# An antibody Fv against the hydrogenase maturation factor HypA

The binder covers the N-terminal helix of HypA from Fibrobacter sp., a neighboring helix, and the loops and strands beside them. This surface mixes histidines, charged side chains and hydrophobic residues.

Target sequence: MHEHHAVQNLVNQAVEKAESKKVVKVCFGLGELVGFDDESIGLYFDQMKSGTLLEGATLEIKHYLPKLQCKDCSLIFEDPDRKFICPSCSSTSLSLKSGKEFFLESIETE

Starting Fv: VH: EVQLQESGPSLVKPSQTLSLTCSVTGDSDFSDDWSWIRKFPGNKLEYMGYIFFNGEPYYHPSLKSRISITRDTSKNQHYLQLSSVTTEDTATYYCANGTLEYWGEGTLVTVSA VL: DIVLTQSPATLSVTPGDSVSLSCRASQSVSNFLHWYQQKSHESPRLLIKYAKRLASGIPSRFSGSGSGTDFTLSINSVETEDFGMYFCQQGSTLPWTFGGGTKLEIK

In silico complex, binder last:
Amino acid sequence: MHEHHAVQNLVNQAVEKAESKKVVKVCFGLGELVGFDDESIGLYFDQMKSGTLLEGATLEIKHYLPKLQCKDCSLIFEDPDRKFICPSCSSTSLSLKSGKEFFLESIETE
Amino acid sequence: EVQLQESGPSLVKPSQTLSLTCSVTGDSDFSDDWSWIRKFPGNKLEYMGYIFFNGEPYYHPSLKSRISITRDTSKNQHYLQLSSVTTEDTATYYCANGTLEYWGEGTLVTVSA
Amino acid sequence: DIVLTQSPATLSVTPGDSVSLSCRASQSVSNFLHWYQQKSHESPRLLIKYAKRLASGIPSRFSGSGSGTDFTLSINSVETEDFGMYFCQQGSTLPWTFGGGTKLEIK
């Protein structure tokens, strides 16, 4: 559901970036903390590509792990298991450095 | 587990602004993708709008001139404001996450003189 | 706006019966059709997402089928806890819309 808005924005960016060339592949970058479902992204992409330069294009989704910074010791770390605890000092006082983005990674044109 | 709780007045006079707060608690402090839904007498559900994690809102076209959805990420709260209310805005108001998987308990708001 | 028409409006059954609830969309919603249960004095509870995916913690007696415009929620061997309202909701085209609901009640 919330994927609809985000996918529409990236589809529009992909069409603009294509510069009138037919697109054969689109790659979206997805931060794991965004919480989007890959199947839903794919279904929205297939719906929105129809009748555009993206007609017939394939979609790849590249996932990015969350990256946090400890507010107490300044360590920057990846958190693949989503523990939300600093591995150096055990603090739970953290800030998000990355992992909550959804963006157009690349397109491939003919 | 994520838990949502609506708070605000249960009675609002016509022409006033209805203001509700949704407080979010649970295992993840980084989720900030939130929706407002209302249920009218007679079991009619209306999706009112959402605020996306980047701060961009979406509003139902019929409410667009009267609705505001905002957030305070430091408090894990998001807010609904509905201006110029009438008795037709009497409903149970729910907050929910962006996928509508987690819902608040709902709060009945009556608009009456 | 996409109109979702649910039928029947009311379905009276005895525990142990198997039932099917219908949701029909005024235009294709692809797989973006979700089902909710709402019991008296409770919040809606997500049952089925994307037409057929069972939500977390939902019993396997619930299942969903369909795509496009015609969707079905099935309950195999209704239990006493299943009585209440059932709503479909589409997430294909803004604004998101809900069906008018089906009341599942004890016979």
């Amino acid at each position: 559901m919330h994927e609809h808005h985000a996918v529409q924005n990236l589809v529009n960016q992909a069409v603009e970036k294509a510069e009138s060339k037919k697109v054969v592949k689109v790659c979206f970058g997805l931060g794991e903390l965004v919480g989007f479902d890959d199947e839903s992204i794919g279904l929205y992409f297939d719906q929105m590509k129809s009748g555009t330069l993206l007609e017939g294009a394939t979609l790849e989704i590249k996932h990015y792990l969350p990256k946090l910074q400890c507010k107490d010791c300044s360590l920057i770390f990846e958190d693949p298991d989503r523990k939300f605890i600093c591995p150096s000092c055990s603090s739970t006082s953290l800030s998000l450095k990355s992992g909550k983005e959804f963006f157009l990674e690349s397109i491939e044109t003919e | 587990e994520v838990q949502l709780q609506e708070s605000g007045p249960s009675l609002v006079k016509p022409s006033q602004t209805l203001s509700l707060t949704c407080s979010v608690t649970g295992d993840s402090d980084f989720s900030d993708d939130w929706s407002w839904i209302r249920k009218f007498p007679g079991n009619k559900l209306e999706y009112m709008g959402y605020i996306f994690f980047n701060g961009e809102p979406y509003y139902h076209p019929s409410l667009k001139s009267r609705i505001s959805i905002t957030r305070d990420t430091s408090k894990n709260q998001h807010y609904l404001q509905l201006s110029s209310v009438t008795t037709e805005d009497t409903a149970t108001y729910y907050c929910a996450n962006g996928t509508l998987e987690y819902w608040g308990e709902g709060t009945l708001v009556t608009v009456s003189a | 706006d996409i109109v979702l028409t649910q039928s029947p409006a009311t379905l009276s059954v005895t525990p142990g019966d198997s039932v099917s609830l219908s949701c029909r969309a005024s235009q294709s919603v692809s797989n973006f059709l979700h089902w909710y249960q709402q019991k008296s004095h409770e919040s809606p509870r997500l049952l089925i997402k994307y037409a057929k995916r069972l939500a977390s913690g939902i019993p396997s007696r619930f299942s969903g089928s369909g795509s496009g415009t015609d969707f079905t929620l099935s309950i195999n061997s209704v239990e006493t806890e299943d009585f209440g309202m059932y709503f479909c909701q589409q997430g294909s085209t803004l604004p998101w819309t809900f069906g008018g609901g089906t009341k599942l009640e004890i016979k």

Every structure and effect reported here comes from computational modelling of the interface, not from measurement. Binder residues are marked HC (heavy chain) or LC (light chain), and unmarked residues belong to the target. Numbering is sequential along each chain. Each variant is built on and compared with the incumbent, the best design up to that point.

## HC D33->T, HC F53->W, HC L100->D and LC Y50->F

This variant is predicted to destabilize the complex. In the starting design, HC D33 lies against H2, HC F53 against V34 and K100, and HC L100 against M1, while LC Y50 hydrogen-bonds to S40. Phenylalanine lacks the hydroxyl for that bond, but the variant cannot be placed reliably, so the cause stays open.

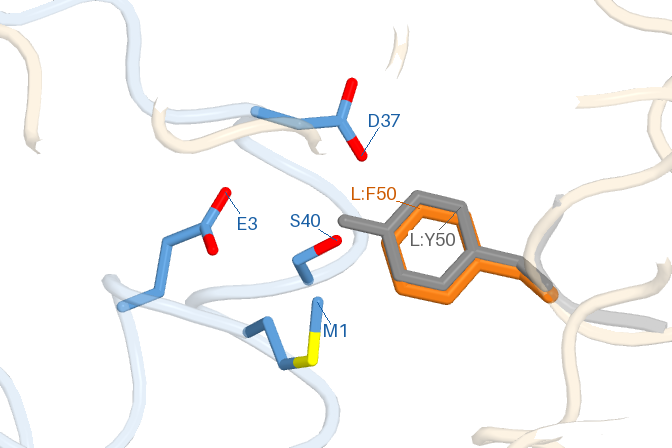
LC Y50->F overlaid on the earlier pose near M1, E3, D37 and S40, with the old side chain gray, the new one orange and target residues blue. Here and below, any dashes link polar atoms that lie close in one sampled model; the text counts only contacts that most of the models share.

## HC F30->I and HC F53->G

The pair is computed to be unfavorable. HC F30, in CDR-H1, rests on a hydrophobic patch of L68, F84 and L96, and its backbone bonds to K100. Isoleucine has less reach, and glycine leaves nothing to cover V34. Lost nonpolar contact is a plausible cause, though the new pose is uncertain.

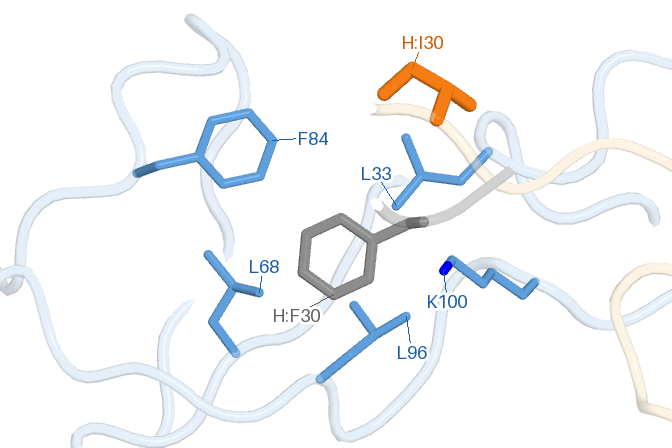
HC F30->I with L33, L68, F84, L96 and K100.

## HC F30->M, HC D32->Y, LC F32->Y and LC W96->N

These replacements are predicted to be damaging. They remove the charge that HC D32 pairs with K100, the HC F30 ring, and the LC W96 ring that covers M1 and H4. They also add a hydroxyl to LC F32, which lies on L43 and Y44. No dependable pose shows which matters most.

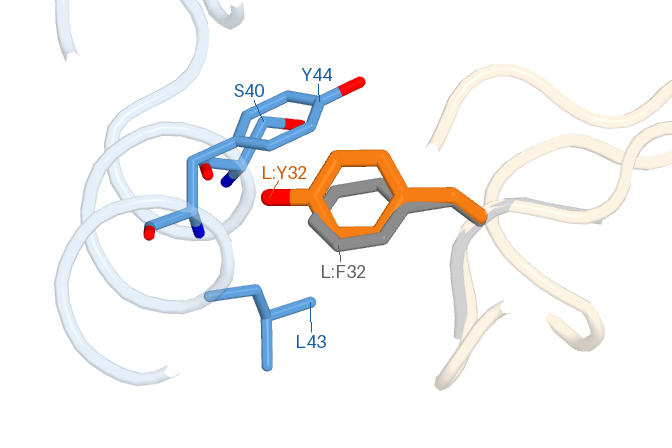
LC F32->Y overlaid on the earlier pose beside S40, L43 and Y44.

## HC D32->E, HC D33->V, LC F32->Y and LC Y50->K

The combination is predicted to destabilize the complex. HC E32 keeps the charge facing K100 but lengthens the side chain, HC V33 removes a polar group beside H2, and LC K50 trades the ring on S40 for a flexible cation. The model leaves their new contacts unresolved.

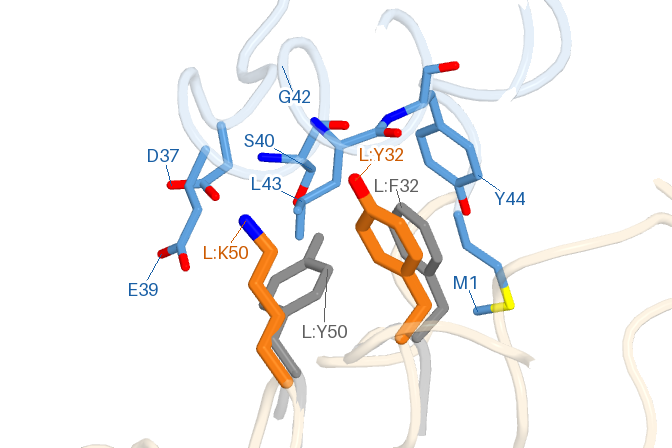
LC Y50->K and LC F32->Y overlaid on the earlier pose near D37, E39, S40, L43 and Y44.

## HC F52->I, LC F32->R, LC Y50->W and LC S92->A

The computed effect is unfavorable. HC F52, in CDR-H2, sits among H2, H5, A6 and F36, which isoleucine may cover less well. LC R32 brings charge to the greasy L43 and Y44 surface, LC W50 adds bulk at S40, and LC A92 lacks the hydroxyl that bonds to Q47. With no trustworthy pose, these remain possible explanations only.

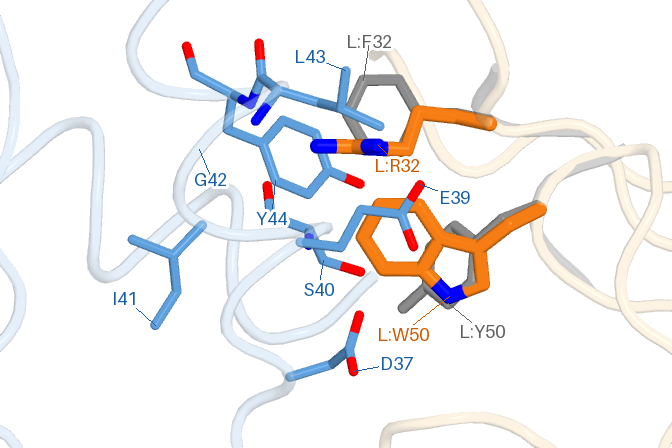
LC F32->R and LC Y50->W overlaid on the earlier pose near E39, S40, L43 and Y44.

## HC T99->N and LC L94->E

Together these are predicted to stabilize the complex. In CDR-L3, LC L94 leans on H4, whereas the glutamate hydrogen-bonds to H5, a natural pairing of carboxylate and imidazole. HC N99, in CDR-H3, grazes H2 as well as M1. HC Y58 takes over from HC F52 against H5, and LC S92 loses its backbone bond to H4. The histidines may favor polar partners, although neither replacement is tested alone. Both enter the incumbent.

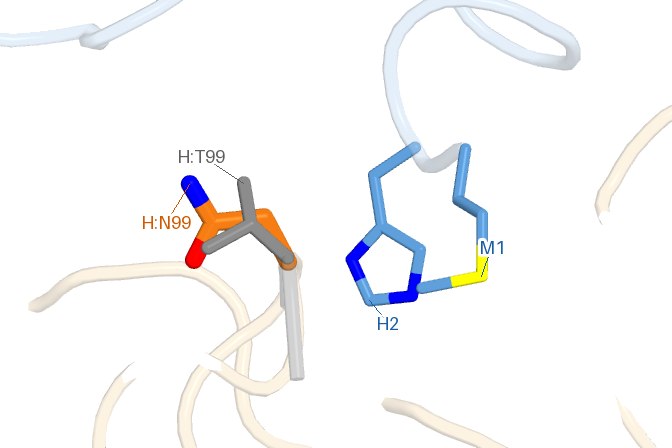
HC T99->N beside M1 and H2.

## HC D29->G, HC D33->E, HC Y50->R and LC R53->K

This set is predicted to be severely damaging. HC D29 has no steady contact to lose, but HC D33 bonds to H2, HC Y50 lies on H5, and LC R53 forms salt bridges with D37 and E39. Even the charge-preserving replacements alter reach and geometry, which may matter here. The variant's own pose is unreliable.

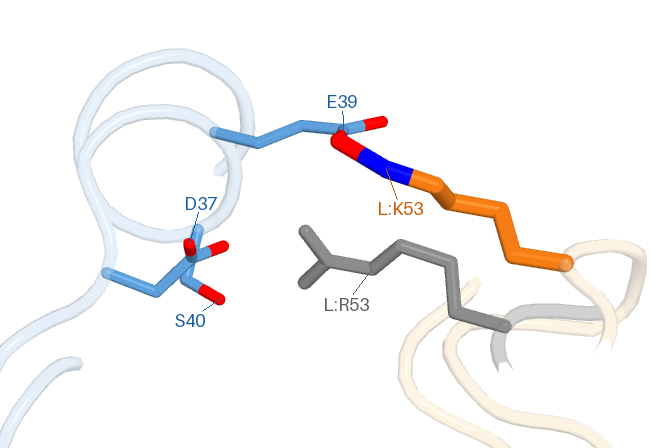
LC R53->K with D37, E39 and S40.

## HC D32->E, HC S35->K, HC Y50->P and LC G91->I

The variant is computed to be highly unfavorable. In the incumbent, HC D32 only brushes K100, and HC S35 has no lasting contact. Proline removes the HC Y50 ring from H5 and may distort its strand, while isoleucine could crowd the spot where the LC G91 backbone bonds to Y44. No convincing pose emerges to check either idea.

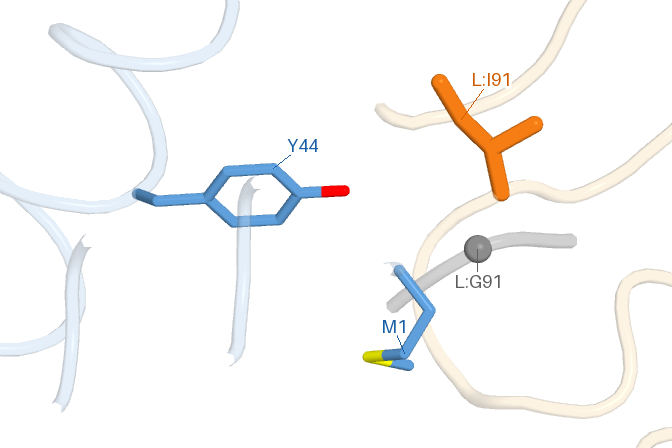
LC G91->I next to M1 and Y44.

## HC F53->V and HC N99->Y

These replacements are predicted to destabilize the complex. HC Y99 reaches further than asparagine, lying against H2 and E3 and bonding to E3 and the G35 backbone. HC V53 keeps contact with K100 but gives up V34. That loss may outweigh the gains, or the tyrosine may carry a cost that its contacts do not reveal.

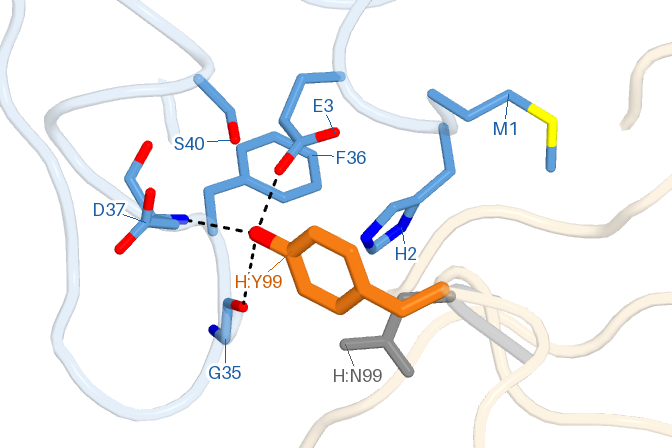
HC N99->Y among M1, H2, E3, G35 and D37.

## LC N31->L and LC G91->S

The pair is predicted to be advantageous. LC S91 retains the backbone bond to Y44, adds a side-chain bond to it, and touches M1. LC L31, like the asparagine before it, only skims L43. The contacts suggest that the small hydroxyl side chain is the main contributor, without isolating it. Both are carried forward.

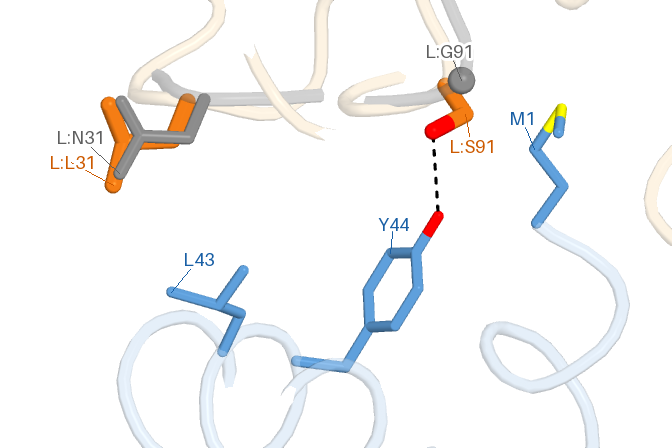
LC G91->S and LC N31->L with M1, L43 and Y44.

## HC D29->Y and LC Y50->F

This variant is predicted to be tolerated, with essentially no net change. HC D29 by now touches F84, and tyrosine extends that contact to L94 and adds a backbone bond to K100. LC F50 stays on S40, L43 and Y44 but loses the hydrogen bonds to S40 and the M1 backbone. HC Y50 gains a bond to H5. Gains and losses may cancel, and the incumbent stays.

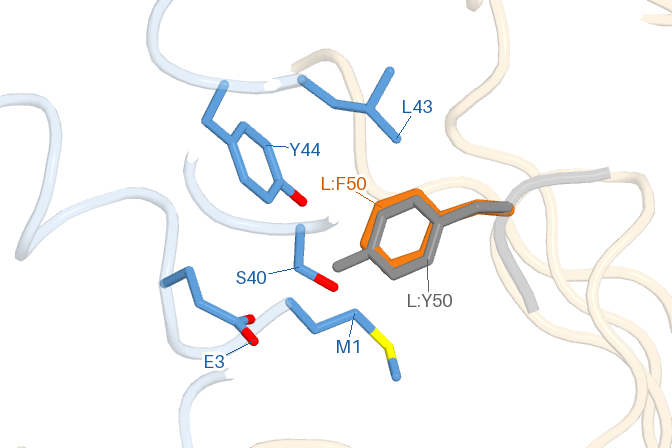
LC Y50->F near M1, E3, S40, L43 and Y44.

## HC S31->R, HC F53->K, HC Y58->V and LC F32->Y

The set is predicted to destabilize the complex sharply. HC S31 and HC F53 both lie near K100, so cations there could repel it. HC V58 removes a ring from H5, and LC Y32 adds polarity where phenylalanine meets L43, Y44 and Q47. The pose is too uncertain to separate these effects.

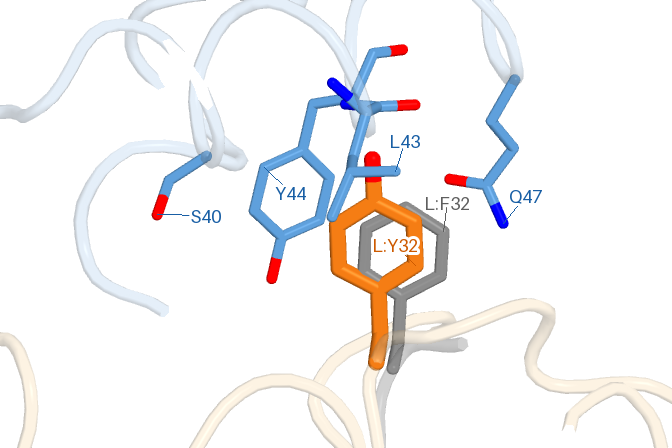
LC F32->Y overlaid on the earlier pose beside S40, L43, Y44 and Q47.

## HC D29->F, HC F30->T, HC L100->D and LC W96->F

The combination is computed to be favorable. HC F29 spreads over L68, F84, L94 and L96 and bonds to K100 through its backbone, while HC T30 withdraws to light contact with L33 and K100. In effect, the aromatic anchor moves one position along the loop.

LC F96 touches H5 as well as H4. HC D100 leaves M1 and grazes H2, which gains hydrogen bonds from HC S35 and HC Y47 and contact with HC Y50. LC Y50 loses its bond to the M1 backbone, and LC S91 its packing against M1. HC L100->D also appears in an earlier damaging set, so its own contribution is unclear. All four replacements join the incumbent.

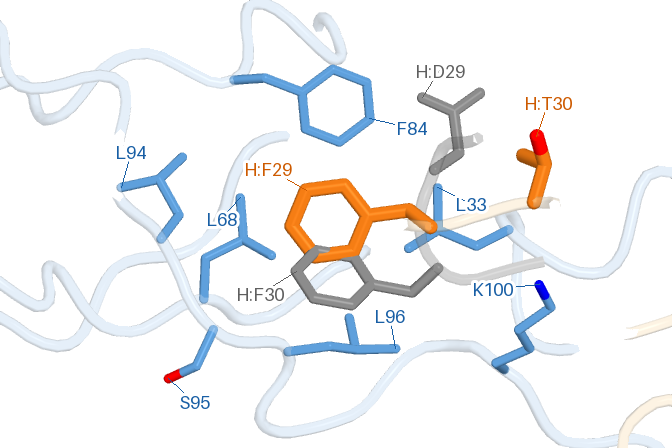
HC D29->F and HC F30->T with L68, F84, L94, L96 and K100, the old binder overlaid on the new pose.

## HC F29->L, HC S31->N, HC N99->D and LC V29->I

A large destabilization of the complex is predicted. HC L29 has no steady hold on the hydrophobic patch, and the salt bridge from HC D32 to K100 disappears. HC N99 bonds to E3 and the H2 backbone in the incumbent, whereas aspartate sets a negative charge next to E3. Both the lost anchor and the repulsion probably hurt. HC N31 only brushes V34 and K100, and LC position 29 stays clear of the target.

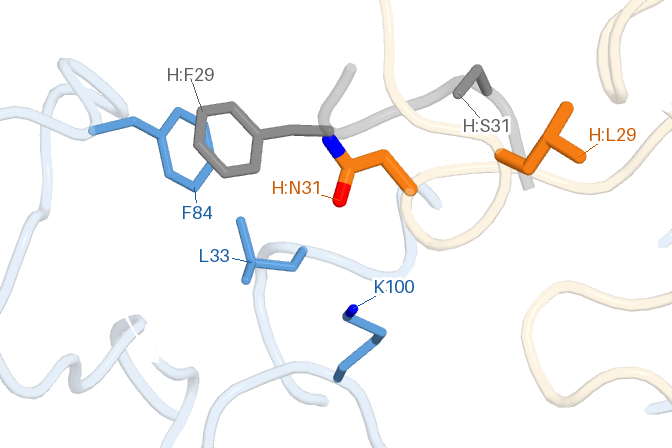
HC F29->L and HC S31->N near L33, F84 and K100, the old binder overlaid on the new pose.

## HC F53->W, LC F32->L, LC S92->N and LC F96->Y

These replacements are predicted to be very damaging. HC W53 keeps V34 but shifts from K100 and E101 toward F36 and F102. LC L32 loses Q47, LC N92 loses the backbone bond to H4, and LC Y96 trades H5 for a bond to the M1 backbone. HC Y50 also stops bonding to H5. Several small misfits may add up, though the contacts do not fully explain so large a drop.

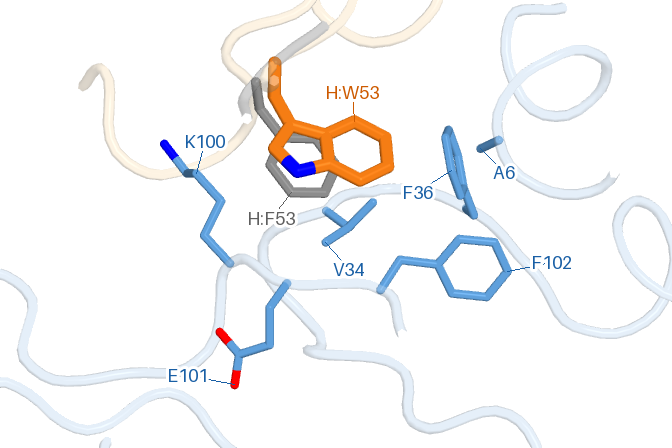
HC F53->W among V34, F36, K100, E101 and F102.

## HC F29->I and LC R53->K

The pair is computed to be strongly unfavorable. Like leucine, isoleucine at HC position 29 fails to hold the hydrophobic patch, and the HC D32 salt bridge to K100 is again lost. LC K53 still pairs with E39 but lets go of D37 and S40. A flat ring and a broad guanidinium group each seem to span their sites better than these substitutes.

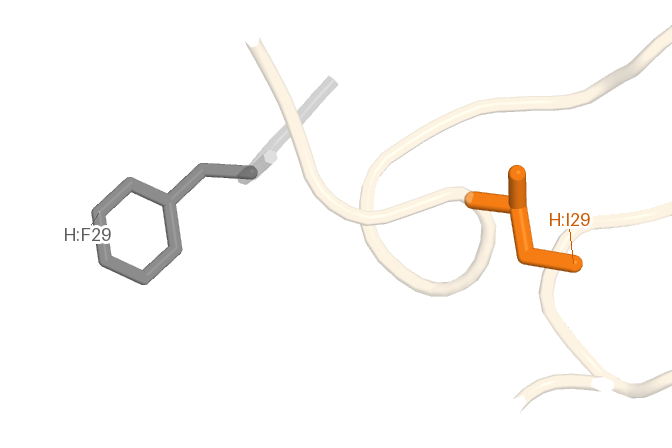
HC F29->I, the old binder overlaid on the new pose, with no target residue close enough to draw.

## The final design

The best design carries HC D29->F, HC F30->T, HC T99->N, HC L100->D, LC N31->L, LC G91->S, LC L94->E and LC W96->F. It is predicted to form a much more stable complex than the starting Fv, with moderate confidence in the modelled interface.

Final Fv: VH: EVQLQESGPSLVKPSQTLSLTCSVTGDSFTSDDWSWIRKFPGNKLEYMGYIFFNGEPYYHPSLKSRISITRDTSKNQHYLQLSSVTTEDTATYYCANGNDEYWGEGTLVTVSA VL: DIVLTQSPATLSVTPGDSVSLSCRASQSVSLFLHWYQQKSHESPRLLIKYAKRLASGIPSRFSGSGSGTDFTLSINSVETEDFGMYFCQQSSTEPFTFGGGTKLEIK

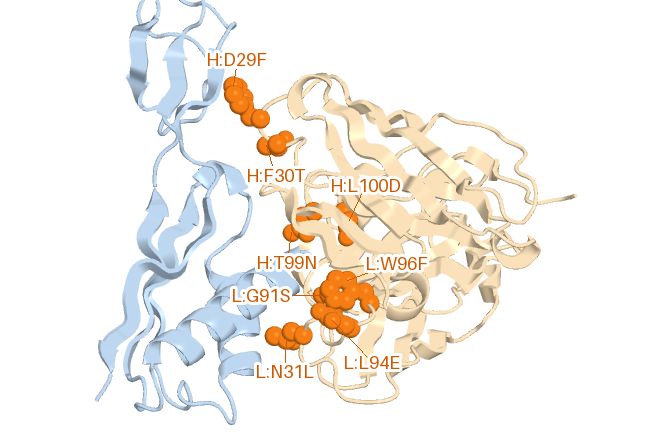
The final complex, with the target pale blue, the binder pale orange and side chains that differ from the start as orange spheres.

## What the predictions favor against HypA

The predictions favor an aromatic anchor on L68, F84, L94 and L96, best supplied by HC F29 with HC T30 beside it. Other rings cover V34 (HC F53), A6 and F36 (HC F52), and L43 and Y44 (LC F32 and LC Y50).

The N-terminal residues suit hydrogen-bonding partners set among aromatic rings. HC D33, HC S35 and HC Y47 bond to H2, HC N99 to E3, and LC E94 and HC Y50 to H5, while LC F96 lies on H4 and H5. Small serines at LC positions 91 and 92 reach Y44 and Q47. Charges are matched by HC D32 at K100 and by LC R53 at D37 and E39.

The models argue against an aliphatic residue in place of HC F29, an acid beside E3, cations beside K100, lysine for LC R53, bulk at LC position 91, and the replacements tried for HC F53 and LC F32. Every replacement is tested alongside others, so these preferences are inferences from combinations.